Sequence changes at an antibody interface with an antibiotic biosynthesis monooxygenase

The site considered here sets a mixed chemical problem. Its helices present acidic side chains beside exposed aromatic and aliphatic ones, a neighboring loop adds another acid next to a glycine, and a strand contributes an arginine. A binder must therefore cover greasy surface, satisfy polar groups and avoid placing negative charge against negative charge. The target is an antibiotic biosynthesis monooxygenase from Pseudomonadota, and the binder is an antibody Fv. All structures and all effects on binding described here come from computational prediction; none has been measured in a laboratory.

Target sequence: MTELTNIAFIRALPGKSLELGRELCALVTPTREEEGCIGYEVHQSGDDPDIWFLYENWRSAEDMEAHFDTPHFAAFSERAEMLVEGELTLHRFMRYSDVKVIEARGCAA
Starting design, heavy and light variable domains: VH: QVKLVQSGAEVKKPGASVKVSCKASGYLSLIDGIAWVRQAPGQGLEWIGEIDNANGDTNYAQKFQGRATMTADTSTSTVYMELSSLRSEDTAVYYCARLRLGIRSFDVWGQGTTVTVSS VL: DIQMTQSPSSLSASVGDRVTITCQASQDIFLDLNWYQQKPGKAPKLLIYYADALHSGVPSRFSGSGSGTDYTFTISSLQPEDIATYYCQQTDGGLSTFGGGTKVEIK

Computed backbone of the complex, before any changes:
Amino acid sequence: MTELTNIAFIRALPGKSLELGRELCALVTPTREEEGCIGYEVHQSGDDPDIWFLYENWRSAEDMEAHFDTPHFAAFSERAEMLVEGELTLHRFMRYSDVKVIEARGCAA
Amino acid sequence: QVKLVQSGAEVKKPGASVKVSCKASGYLSLIDGIAWVRQAPGQGLEWIGEIDNANGDTNYAQKFQGRATMTADTSTSTVYMELSSLRSEDTAVYYCARLRLGIRSFDVWGQGTTVTVSS
Amino acid sequence: DIQMTQSPSSLSASVGDRVTITCQASQDIFLDLNWYQQKPGKAPKLLIYYADALHSGVPSRFSGSGSGTDYTFTISSLQPEDIATYYCQQTDGGLSTFGGGTKVEIK
């Protein structure tokens, strides 16, 4: 299984940023309880308070896909439809730092 | 559980347009979209493009730029794909599929819509 | 658009054989590769996503591997119900391209 980092950027509708932040924070505990969740962090932009960013670390792509099928994600998605402006942007990354550990598996940095 | 149901078969003349619908039953989330894929008789799968469920943003294969137009009606949970200036080579089964925008796997497929273009 | 070269275009194998299908992308696609099974008259069915992740309900005899431009799909022990055409799909960069397909038959 290959670890996966997912970065999500979300823009709140004008006047909805605090409410979006509360909904995002409500995801944190149930998401961290998922077996495949290595880390899950919510951030607000210091430059534009309407911009939020999620830093997510998953044990595998399978575990990330399972997260999107959970009741807590579905509940968030429904409530957030009225809070979000435009698209969510999702970016996938593979962890690059610990090259020595990855080297045992034949991976290149 | 999402299910995709497509509109019925179409017969068209060259130069006409066709509009195929894809209705989702069940929930489409903020990270879902609908992709369109076609398959000509005896041929492989060909990606046409996709539309994001959240805001209606579209991406099209270069081959279909200017001929394919995808739209969504969120009140009916229906996505449409319109293909204009039809040619005989556009004869195919047209599928819609749900994709997750992150990984973009197509995990739920409609039943397909046969479009026949003949003179 | 990224081009996908899938090979072979067809193959015949016996029940129990190991079957290998390859896809080569025209540029690095960073594990953004899926595999589908299609039986005649049916819509495609997702088997493998993100190069090596097994879709829910897919038998463990199906697997994927690879990186960069070179990806492999394997059936470890071919079964009669595995007769189908198999397609790879790249999804890098917000666009998508399918490979030409591999028709798998039983000898």
């Amino acid at each position: 299984m290959t670890e996966l980092t997912n970065i999500a950027f979300i823009r709140a509708l004008p006047g909805k940023s605090l409410e979006l932040g509360r909904e995002l924070c409500a995801l944190v505990t149930p998401t961290r309880e998922e077996e495949g969740c290595i880390g899950y962090e919510v951030h607000q932009s210091g430059d534009d308070p309407d911009i939020w960013f999620l830093y997510e670390n998953w044990r595998s792509a399978e575990d990330m896909e399972a997260h999107f099928d959970t009741p807590h994600f579905a509940a968030f998605s429904e409530r957030a439809e009225m809070l979000v402006e435009g698209e969510l942007t999702l970016h996938r990354f593979m962890r690059y730092s610990d090259v020595k550990v990855i080297e045992a598996r034949g991976c290149a940095a | 559980q999402v299910k995709l149901v497509q509109s019925g078969a179409e017969v068209k003349k060259p130069g006409a347009s066709v509009k195929v619908s894809c209705k989702a039953s069940g929930y489409l989330s903020l990270i879902d979209g609908i992709a369109w894929v076609r398959q000509a008789p005896g041929q492989g799968l060909e990606w046409i493009g996709e539309i994001d469920n959240a805001n209606g943003d579209t991406n099209y294969a270069q081959k279909f730029q200017g001929r394919a137009t995808m739209t969504a009606d969120t009140s009916t949970s229906t996505v449409y794909m319109e293909l204009s200036s039809l040619r005989s080579e556009d004869t195919a089964v047209y599928y819609c599929a749900r994709l997750r925008l992150g990984i973009r796997s197509f995990d739920v497929w409609g039943q397909g819509t046969t479009v026949t273009v003949s003179s | 658009d990224i081009q996908m070269t899938q090979s072979p275009s067809s193959l015949s194998a016996s029940v129990g054989d190991r079957v290998t299908i390859t896809c080569q992308a025209s540029q690095d696609i960073f594990l953004d590769l899926n595999w589908y099974q299609q039986k005649p008259g049916k819509a495609p069915k997702l088997l493998i996503y993100y190069a090596d992740a097994l879709h829910s309900g897919v038998p463990s005899r199906f697997s994927g591997s690879g990186s960069g431009t070179d990806y492999t799909f394997t059936i470890s022990s071919l079964q009669p119900e595995d007769i189908a055409t198999y397609y790879c799909q790249q999804t890098d960069g917000g666009l998508s391209t399918f490979g030409g397909g591999t028709k798998v038959e039983i000898k």

Binder residues carry the prefix H: (heavy chain) or L: (light chain), target residues are called target residues, and numbering runs sequentially along each chain. In the starting model, H:Tyr27, H:Leu30 and H:Ile31 in CDR-H1 cover the target helix around Ser77 and the nearby Phe68, Phe73, Leu88 and Leu90. CDR-H2 lies by target Gly86 and Glu87, with H:Asp52 and H:Asp57 both close to that acid. In CDR-H3, H:Arg100 forms a salt bridge with target Asp69 and H:Ile103 sits against Ala61, Met64 and Glu65. The light chain meets Glu62 and Arg92, among others. Each design below is compared with the best design so far, which at the outset is the starting design.

The first design carries H:Tyr27Asp + L:Tyr50Leu. The pair is predicted to be strongly deleterious, and the best design so far is unchanged. H:Tyr27 hydrogen-bonds through its side chain to target Ser77, Glu78 and Glu81, while L:Tyr50 lies against Leu4, Ala61 and Arg92. The changed design is not placed reliably on the target, so its new contacts cannot be read. One plausible factor is that Asp27 brings negative charge towards Glu78 and Glu81.

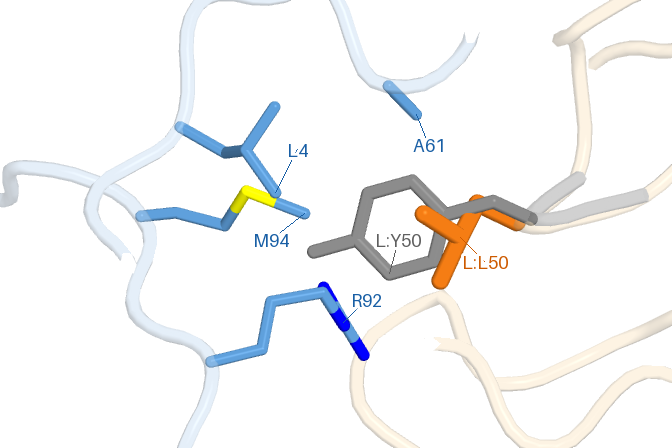
L:Tyr50Leu near target Leu4, Ala61, Arg92 and Met94, with the old side chain in gray, the new one in orange and target residues in blue. Each close-up shows one of several predicted models, with close polar atoms joined by dashes; some don't hold up in repeat predictions, and the text doesn't count them.

The next design carries H:Tyr27Phe + H:Leu30Arg. It is computed to be highly unfavorable and is not carried forward. H:Leu30 makes a backbone hydrogen bond to target Ser77 and rests its side chain on Ala80, Glu81 and Leu88. No dependable binding pose is modelled for the variant. Phe27 has no hydroxyl with which to replace the tyrosine's hydrogen bonds, which may contribute, although the two changes cannot be separated.

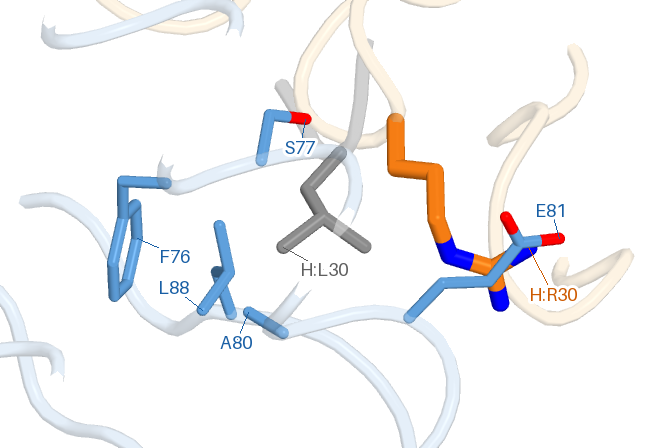
H:Leu30Arg beside target Phe76, Ser77, Ala80, Glu81 and Leu88.

L:Thr91Val is a single change in CDR-L3. It is predicted to be neutral, and the best design so far stays in place. Neither the threonine nor the valine has a lasting contact with the target, so the absence of an effect is in keeping with the model.

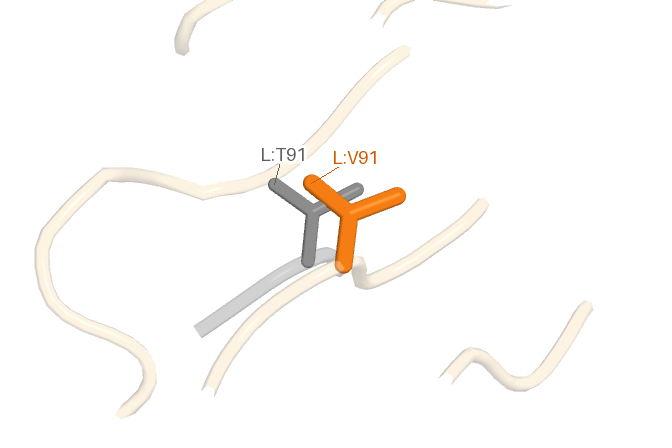
L:Thr91Val, with no target residue close enough to be drawn.

The following design combines H:Leu30Val + L:Tyr50Trp. Together they are computed to be unfavorable, so neither is kept. The original leucine covers target Ala80, Glu81 and Leu88, and the original tyrosine covers Leu4, Ala61 and Arg92. The variant's pose is too uncertain to show what replaces them. Valine is smaller than leucine and may fill its place less well, but the tryptophan could equally be responsible.

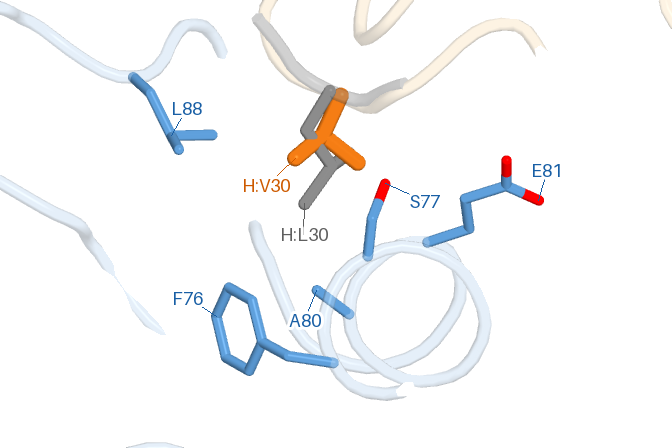
H:Leu30Val beside target Phe76, Ser77, Ala80, Glu81 and Leu88.

H:Asn55Gln + H:Ile103Tyr come next. The outcome is predicted to be neutral, and the best design so far remains the starting one. Gln55 keeps its contact with target Gly86 but loses Glu87. Tyr103 retains Ala61, Met64 and Glu65 and also reaches Arg92. Elsewhere, L:Tyr50 gives up Leu4 and Ala61, and L:Leu31 gives up Met94. These gains and losses may roughly cancel.

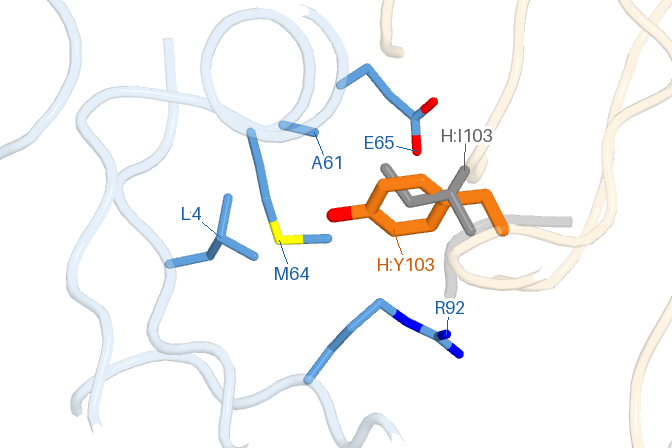
H:Ile103Tyr among target Leu4, Ala61, Met64, Glu65 and Arg92.

Another design carries H:Ser29Val + L:Asp52Lys. This pair is predicted to be strongly deleterious and is set aside. Before the change, H:Ser29 has only marginal contact with target Phe73 and Ser77, and L:Asp52 only grazes Thr2. The variant has no trustworthy pose, and such slight original contacts do not explain so large a loss.

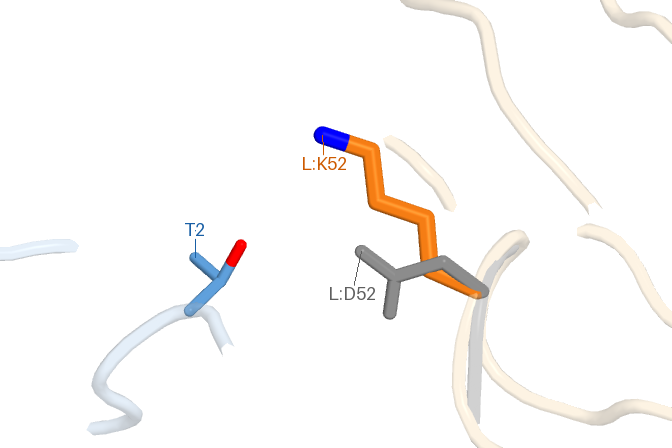
L:Asp52Lys near target Thr2, with the variant laid onto the earlier design's pose.

With H:Leu30Tyr + H:Asn55Ser, the changes fall in CDR-H1 and CDR-H2. The computed effect is highly unfavorable, and the best design so far is retained. H:Leu30 sits on target Ala80, Glu81 and Leu88; H:Asn55 sits on Gly86 and Glu87. The prediction does not settle on a pose for the variant. Tyrosine is larger and more polar than leucine and may not suit the same space, though the serine's share is not isolated here.

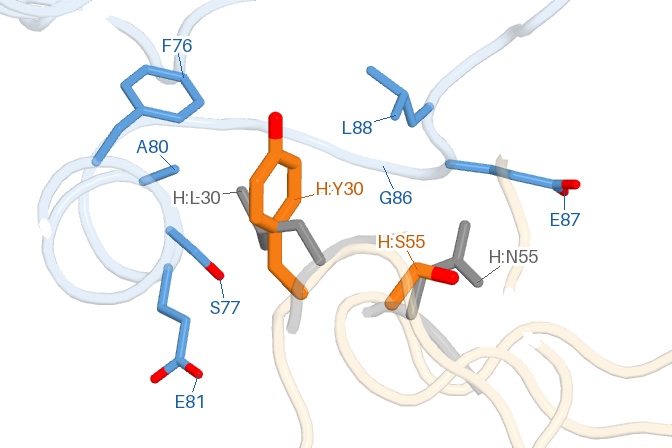
H:Leu30Tyr and H:Asn55Ser near target Ser77, Ala80, Glu81, Gly86, Glu87 and Leu88.

H:Leu28Val + H:Leu30Gly alter two neighbors in CDR-H1. They are predicted to be strongly deleterious and go no further. H:Leu28 has little more than a glancing contact with target Glu81, whereas H:Leu30 makes substantial contact with Ala80, Glu81 and Leu88. The variant's binding mode is unresolved. Glycine has no side chain to cover that patch, which may account for part of the loss.

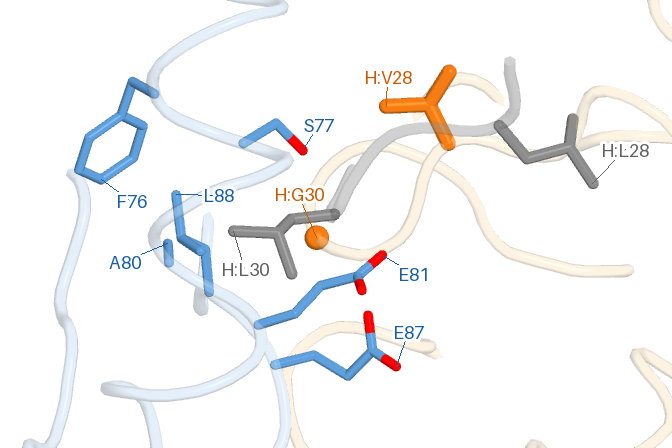
H:Leu28Val and H:Leu30Gly near target Phe76, Ser77, Ala80, Glu81, Glu87 and Leu88.

The next pair is H:Ser29Asp + H:Ile31Phe. Computed to be highly unfavorable, it leaves the best design so far untouched. H:Ile31 lies against target Phe68, Phe73 and Leu90, while H:Ser29 is only loosely engaged with Phe73 and Ser77. The new side chains cannot be positioned with confidence. Phenylalanine is bulkier than isoleucine and may fit this greasy patch poorly, but the added aspartate is an alternative cause.

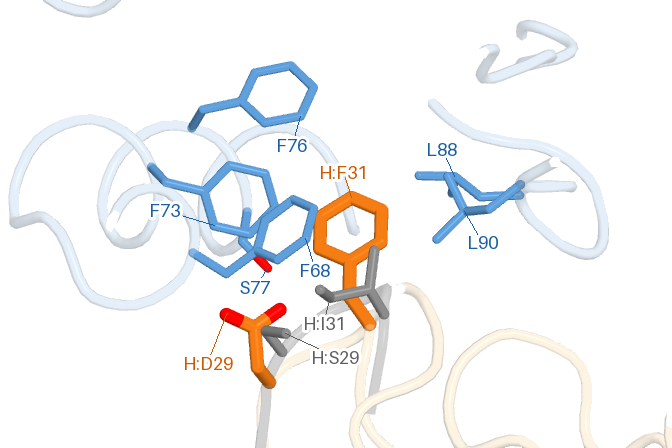
H:Ser29Asp and H:Ile31Phe near target Phe68, Phe73, Ser77, Leu88 and Leu90, with the variant laid onto the earlier design's pose.

H:Asp57Lys + H:Gly102Ala change CDR-H2 and CDR-H3. The pair is predicted to be strongly beneficial, and both changes are carried forward in a new best design. At position 57, an acid close to target Glu87 gives way to a lysine that contacts the same residue and forms a salt bridge with it. Ala102 keeps the backbone hydrogen bond to Arg92 and adds contact with Phe68. Replacing charge repulsion with attraction is a likely contributor, but the alanine's share is unknown.

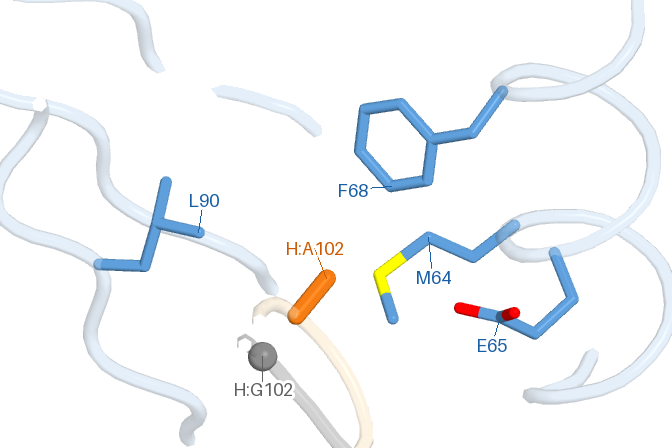
H:Gly102Ala near target Met64, Glu65, Phe68 and Leu90.

On that background, a design carries H:Tyr27His + H:Leu30Ser. It is predicted to be strongly deleterious, so Tyr27 and Leu30 stay. The tyrosine hydrogen-bonds to target Ser77 and to the backbone of Glu78; the leucine rests on Ser77, Ala80 and Leu88. The model gives no reliable placement for the replacements. Serine is small and polar, and so may be a poor substitute for leucine against Ala80 and Leu88.

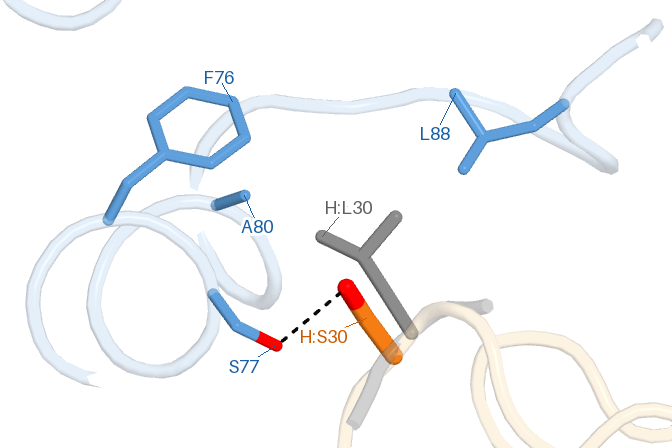
H:Leu30Ser beside target Phe76, Ser77, Ala80 and Leu88.

H:Ile31Val + H:Asn55Ser are then made together. They are computed to be favorable, and the design holding both becomes the best so far. Val31 still covers target Phe68, Phe73 and Leu90 but no longer touches Leu88. Ser55 keeps the asparagine's contacts with Gly86 and Glu87. Both smaller side chains are evidently tolerated in the model, yet the contacts do not show where the improvement comes from.

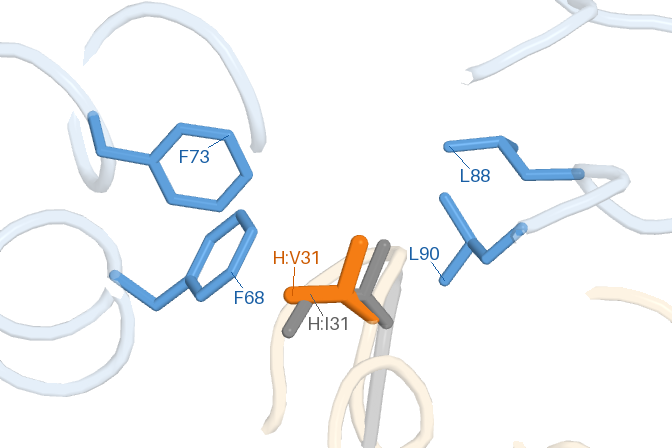
H:Ile31Val among target Phe68, Phe73, Leu88 and Leu90.

A further design carries H:Ile103Pro + L:Tyr49Thr. The prediction is strongly deleterious, and neither change is kept. H:Ile103 lies on target Met64 and Glu65, and L:Tyr49, a framework residue, covers Ala61, Glu62 and Glu65. No secure pose emerges for the variant. Threonine is much smaller than tyrosine and lacks its ring, so it may leave part of this surface uncovered; the proline may matter as much.

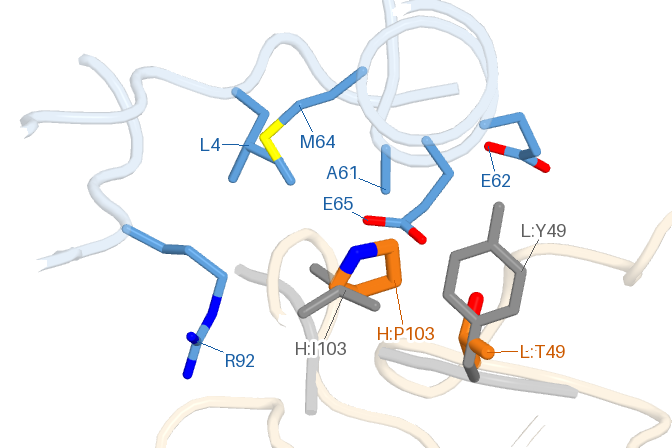
H:Ile103Pro and L:Tyr49Thr near target Ala61, Glu62, Met64, Glu65 and Arg92, with the variant laid onto the earlier design's pose.

H:Leu30Ile is tested alone. It is predicted to be neutral, and the best design so far keeps its leucine. Isoleucine preserves the backbone hydrogen bond to target Ser77 and touches Phe76, Ser77, Glu81 and Leu88, while contact with Ala80 is lost. H:Tyr27 also loses a hydrogen bond to the backbone of Ser77. The two side chains are alike in size and greasiness, which may be why the exchange costs little.

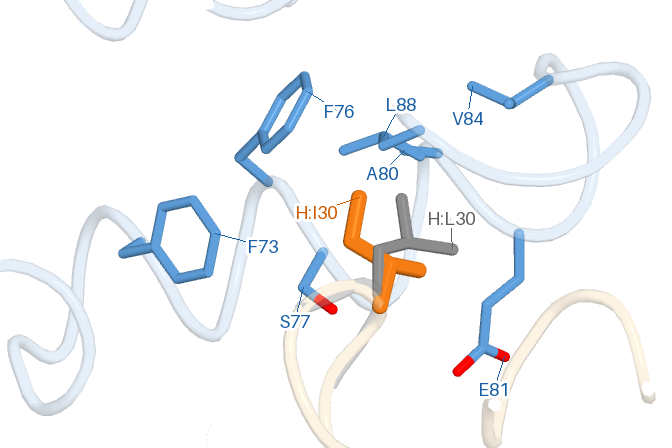
H:Leu30Ile near target Phe76, Ser77, Ala80, Glu81 and Leu88.

H:Ser55Asn + H:Leu101His restore the earlier asparagine and alter CDR-H3. This combination is computed to be highly unfavorable and is rejected. Asn55 still meets target Gly86 and Glu87, and His101, like the leucine before it, is only peripherally near Leu90. H:Tyr27 loses its hydrogen bond to the backbone of Ser77, but the same loss accompanies the neutral isoleucine change at position 30. The contacts therefore leave this result unexplained.

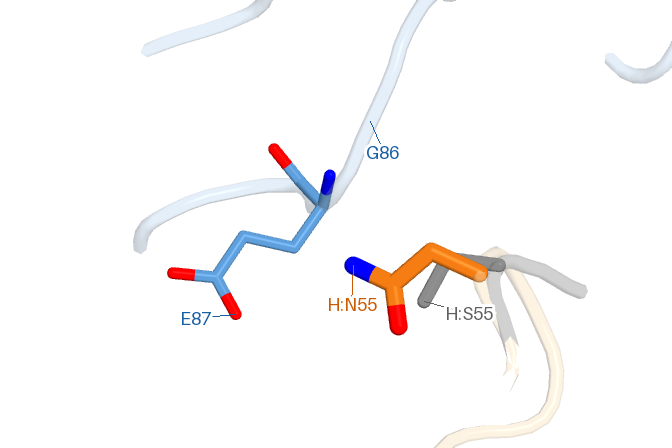
H:Ser55Asn beside target Gly86 and Glu87.

H:Ile103Phe is a single change in CDR-H3. It is predicted to be beneficial, and Phe103 enters the best design so far. Where the isoleucine covers target Met64 and Glu65, the phenylalanine also reaches Leu4, Ala61 and Arg92. H:Arg100 now contacts Glu65, although H:Asp107 comes close to that same acid, and H:Val31 and L:Tyr50 lose contact with Leu90 and Leu4, respectively. The larger aromatic side chain may help by covering more of the mixed surface.

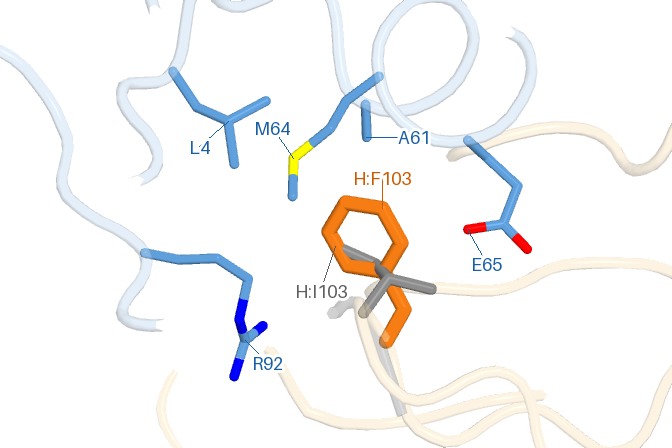
H:Ile103Phe among target Leu4, Ala61, Met64, Glu65 and Arg92.

H:Ala102Gly + H:Phe103Leu revise the same stretch of CDR-H3. The pair is predicted to be deleterious, and the alanine and phenylalanine remain. Leu103 touches the same target residues as Phe103. Gly102, however, loses contact with Phe68 and the backbone hydrogen bond to Arg92. H:Arg100 loses its salt bridge with Glu65 while gaining a side-chain hydrogen bond to the backbone of Phe68. The lost polar and charged interactions may outweigh the gain, but the two changes are not separated.

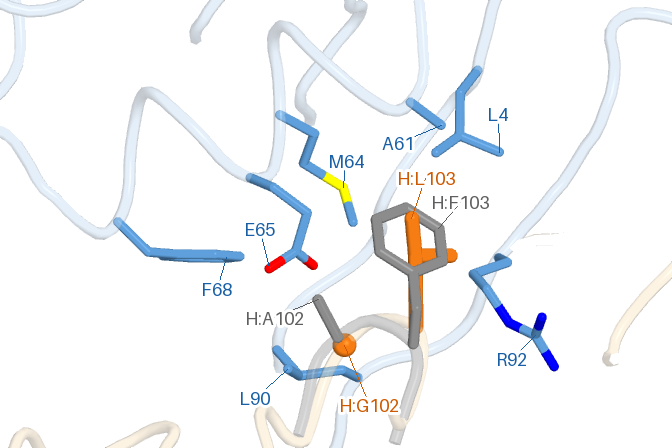
H:Ala102Gly and H:Phe103Leu near target Leu4, Ala61, Met64, Glu65, Phe68, Leu90 and Arg92.

The overall best design is thus the one completed by H:Ile103Phe. It differs from the starting design by H:Ile31Val + H:Asn55Ser + H:Asp57Lys + H:Gly102Ala + H:Ile103Phe, and is computed to be far more favorable, with a confidently predicted interface.

Final design, heavy and light variable domains: VH: QVKLVQSGAEVKKPGASVKVSCKASGYLSLVDGIAWVRQAPGQGLEWIGEIDNASGKTNYAQKFQGRATMTADTSTSTVYMELSSLRSEDTAVYYCARLRLAFRSFDVWGQGTTVTVSS VL: DIQMTQSPSSLSASVGDRVTITCQASQDIFLDLNWYQQKPGKAPKLLIYYADALHSGVPSRFSGSGSGTDYTFTISSLQPEDIATYYCQQTDGGLSTFGGGTKVEIK

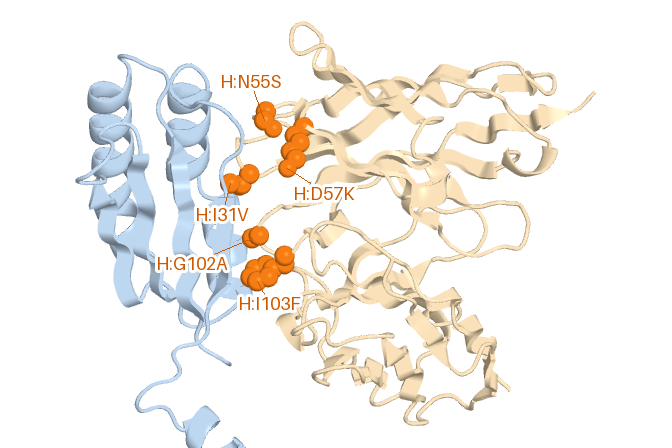
The whole final complex, with the target in pale blue, the binder in pale orange and the side chains that differ from the start shown as orange spheres.

Taken together, the predictions favor a binder that matches each patch of this target in kind. At H:30, facing target Ala80 and Leu88, they favor a mid-sized aliphatic side chain: leucine and isoleucine are interchangeable, whereas designs with valine, serine, glycine, tyrosine or arginine all fare worse, each alongside another change. At H:27, tyrosine is the side chain to keep, since it both contacts and hydrogen-bonds to the helix around Ser77; aspartate, phenylalanine and histidine appear only in losing pairs. At H:31, valine suits the patch formed by Phe68 and Phe73, while phenylalanine is doubtful.

Near target Glu87, the predictions favor a positive charge at H:57 over a negative one, though lysine was tested only together with Ala102. Small serine is acceptable at H:55, where the results depend on the accompanying change. In CDR-H3, a broad aromatic residue at H:103 has the clearest support, because phenylalanine helps on its own; tyrosine is neutral in its pair, and proline is best avoided. Alanine at H:102 is favored over glycine, again only in combination. H:Arg100 is worth preserving for its salt bridges with target Glu65 and Asp69.

On the light chain, the tyrosines at L:49 and L:50 are best left in place, and L:Asp32 offers a salt bridge to target Arg92, while L:91 appears free to vary. The main things to avoid are added negative charge near the target's acids and side chains too small or too polar for its greasy patches. Changes at H:29, H:101 and L:52 also call for caution, even though the contacts there are slight and do not reveal why.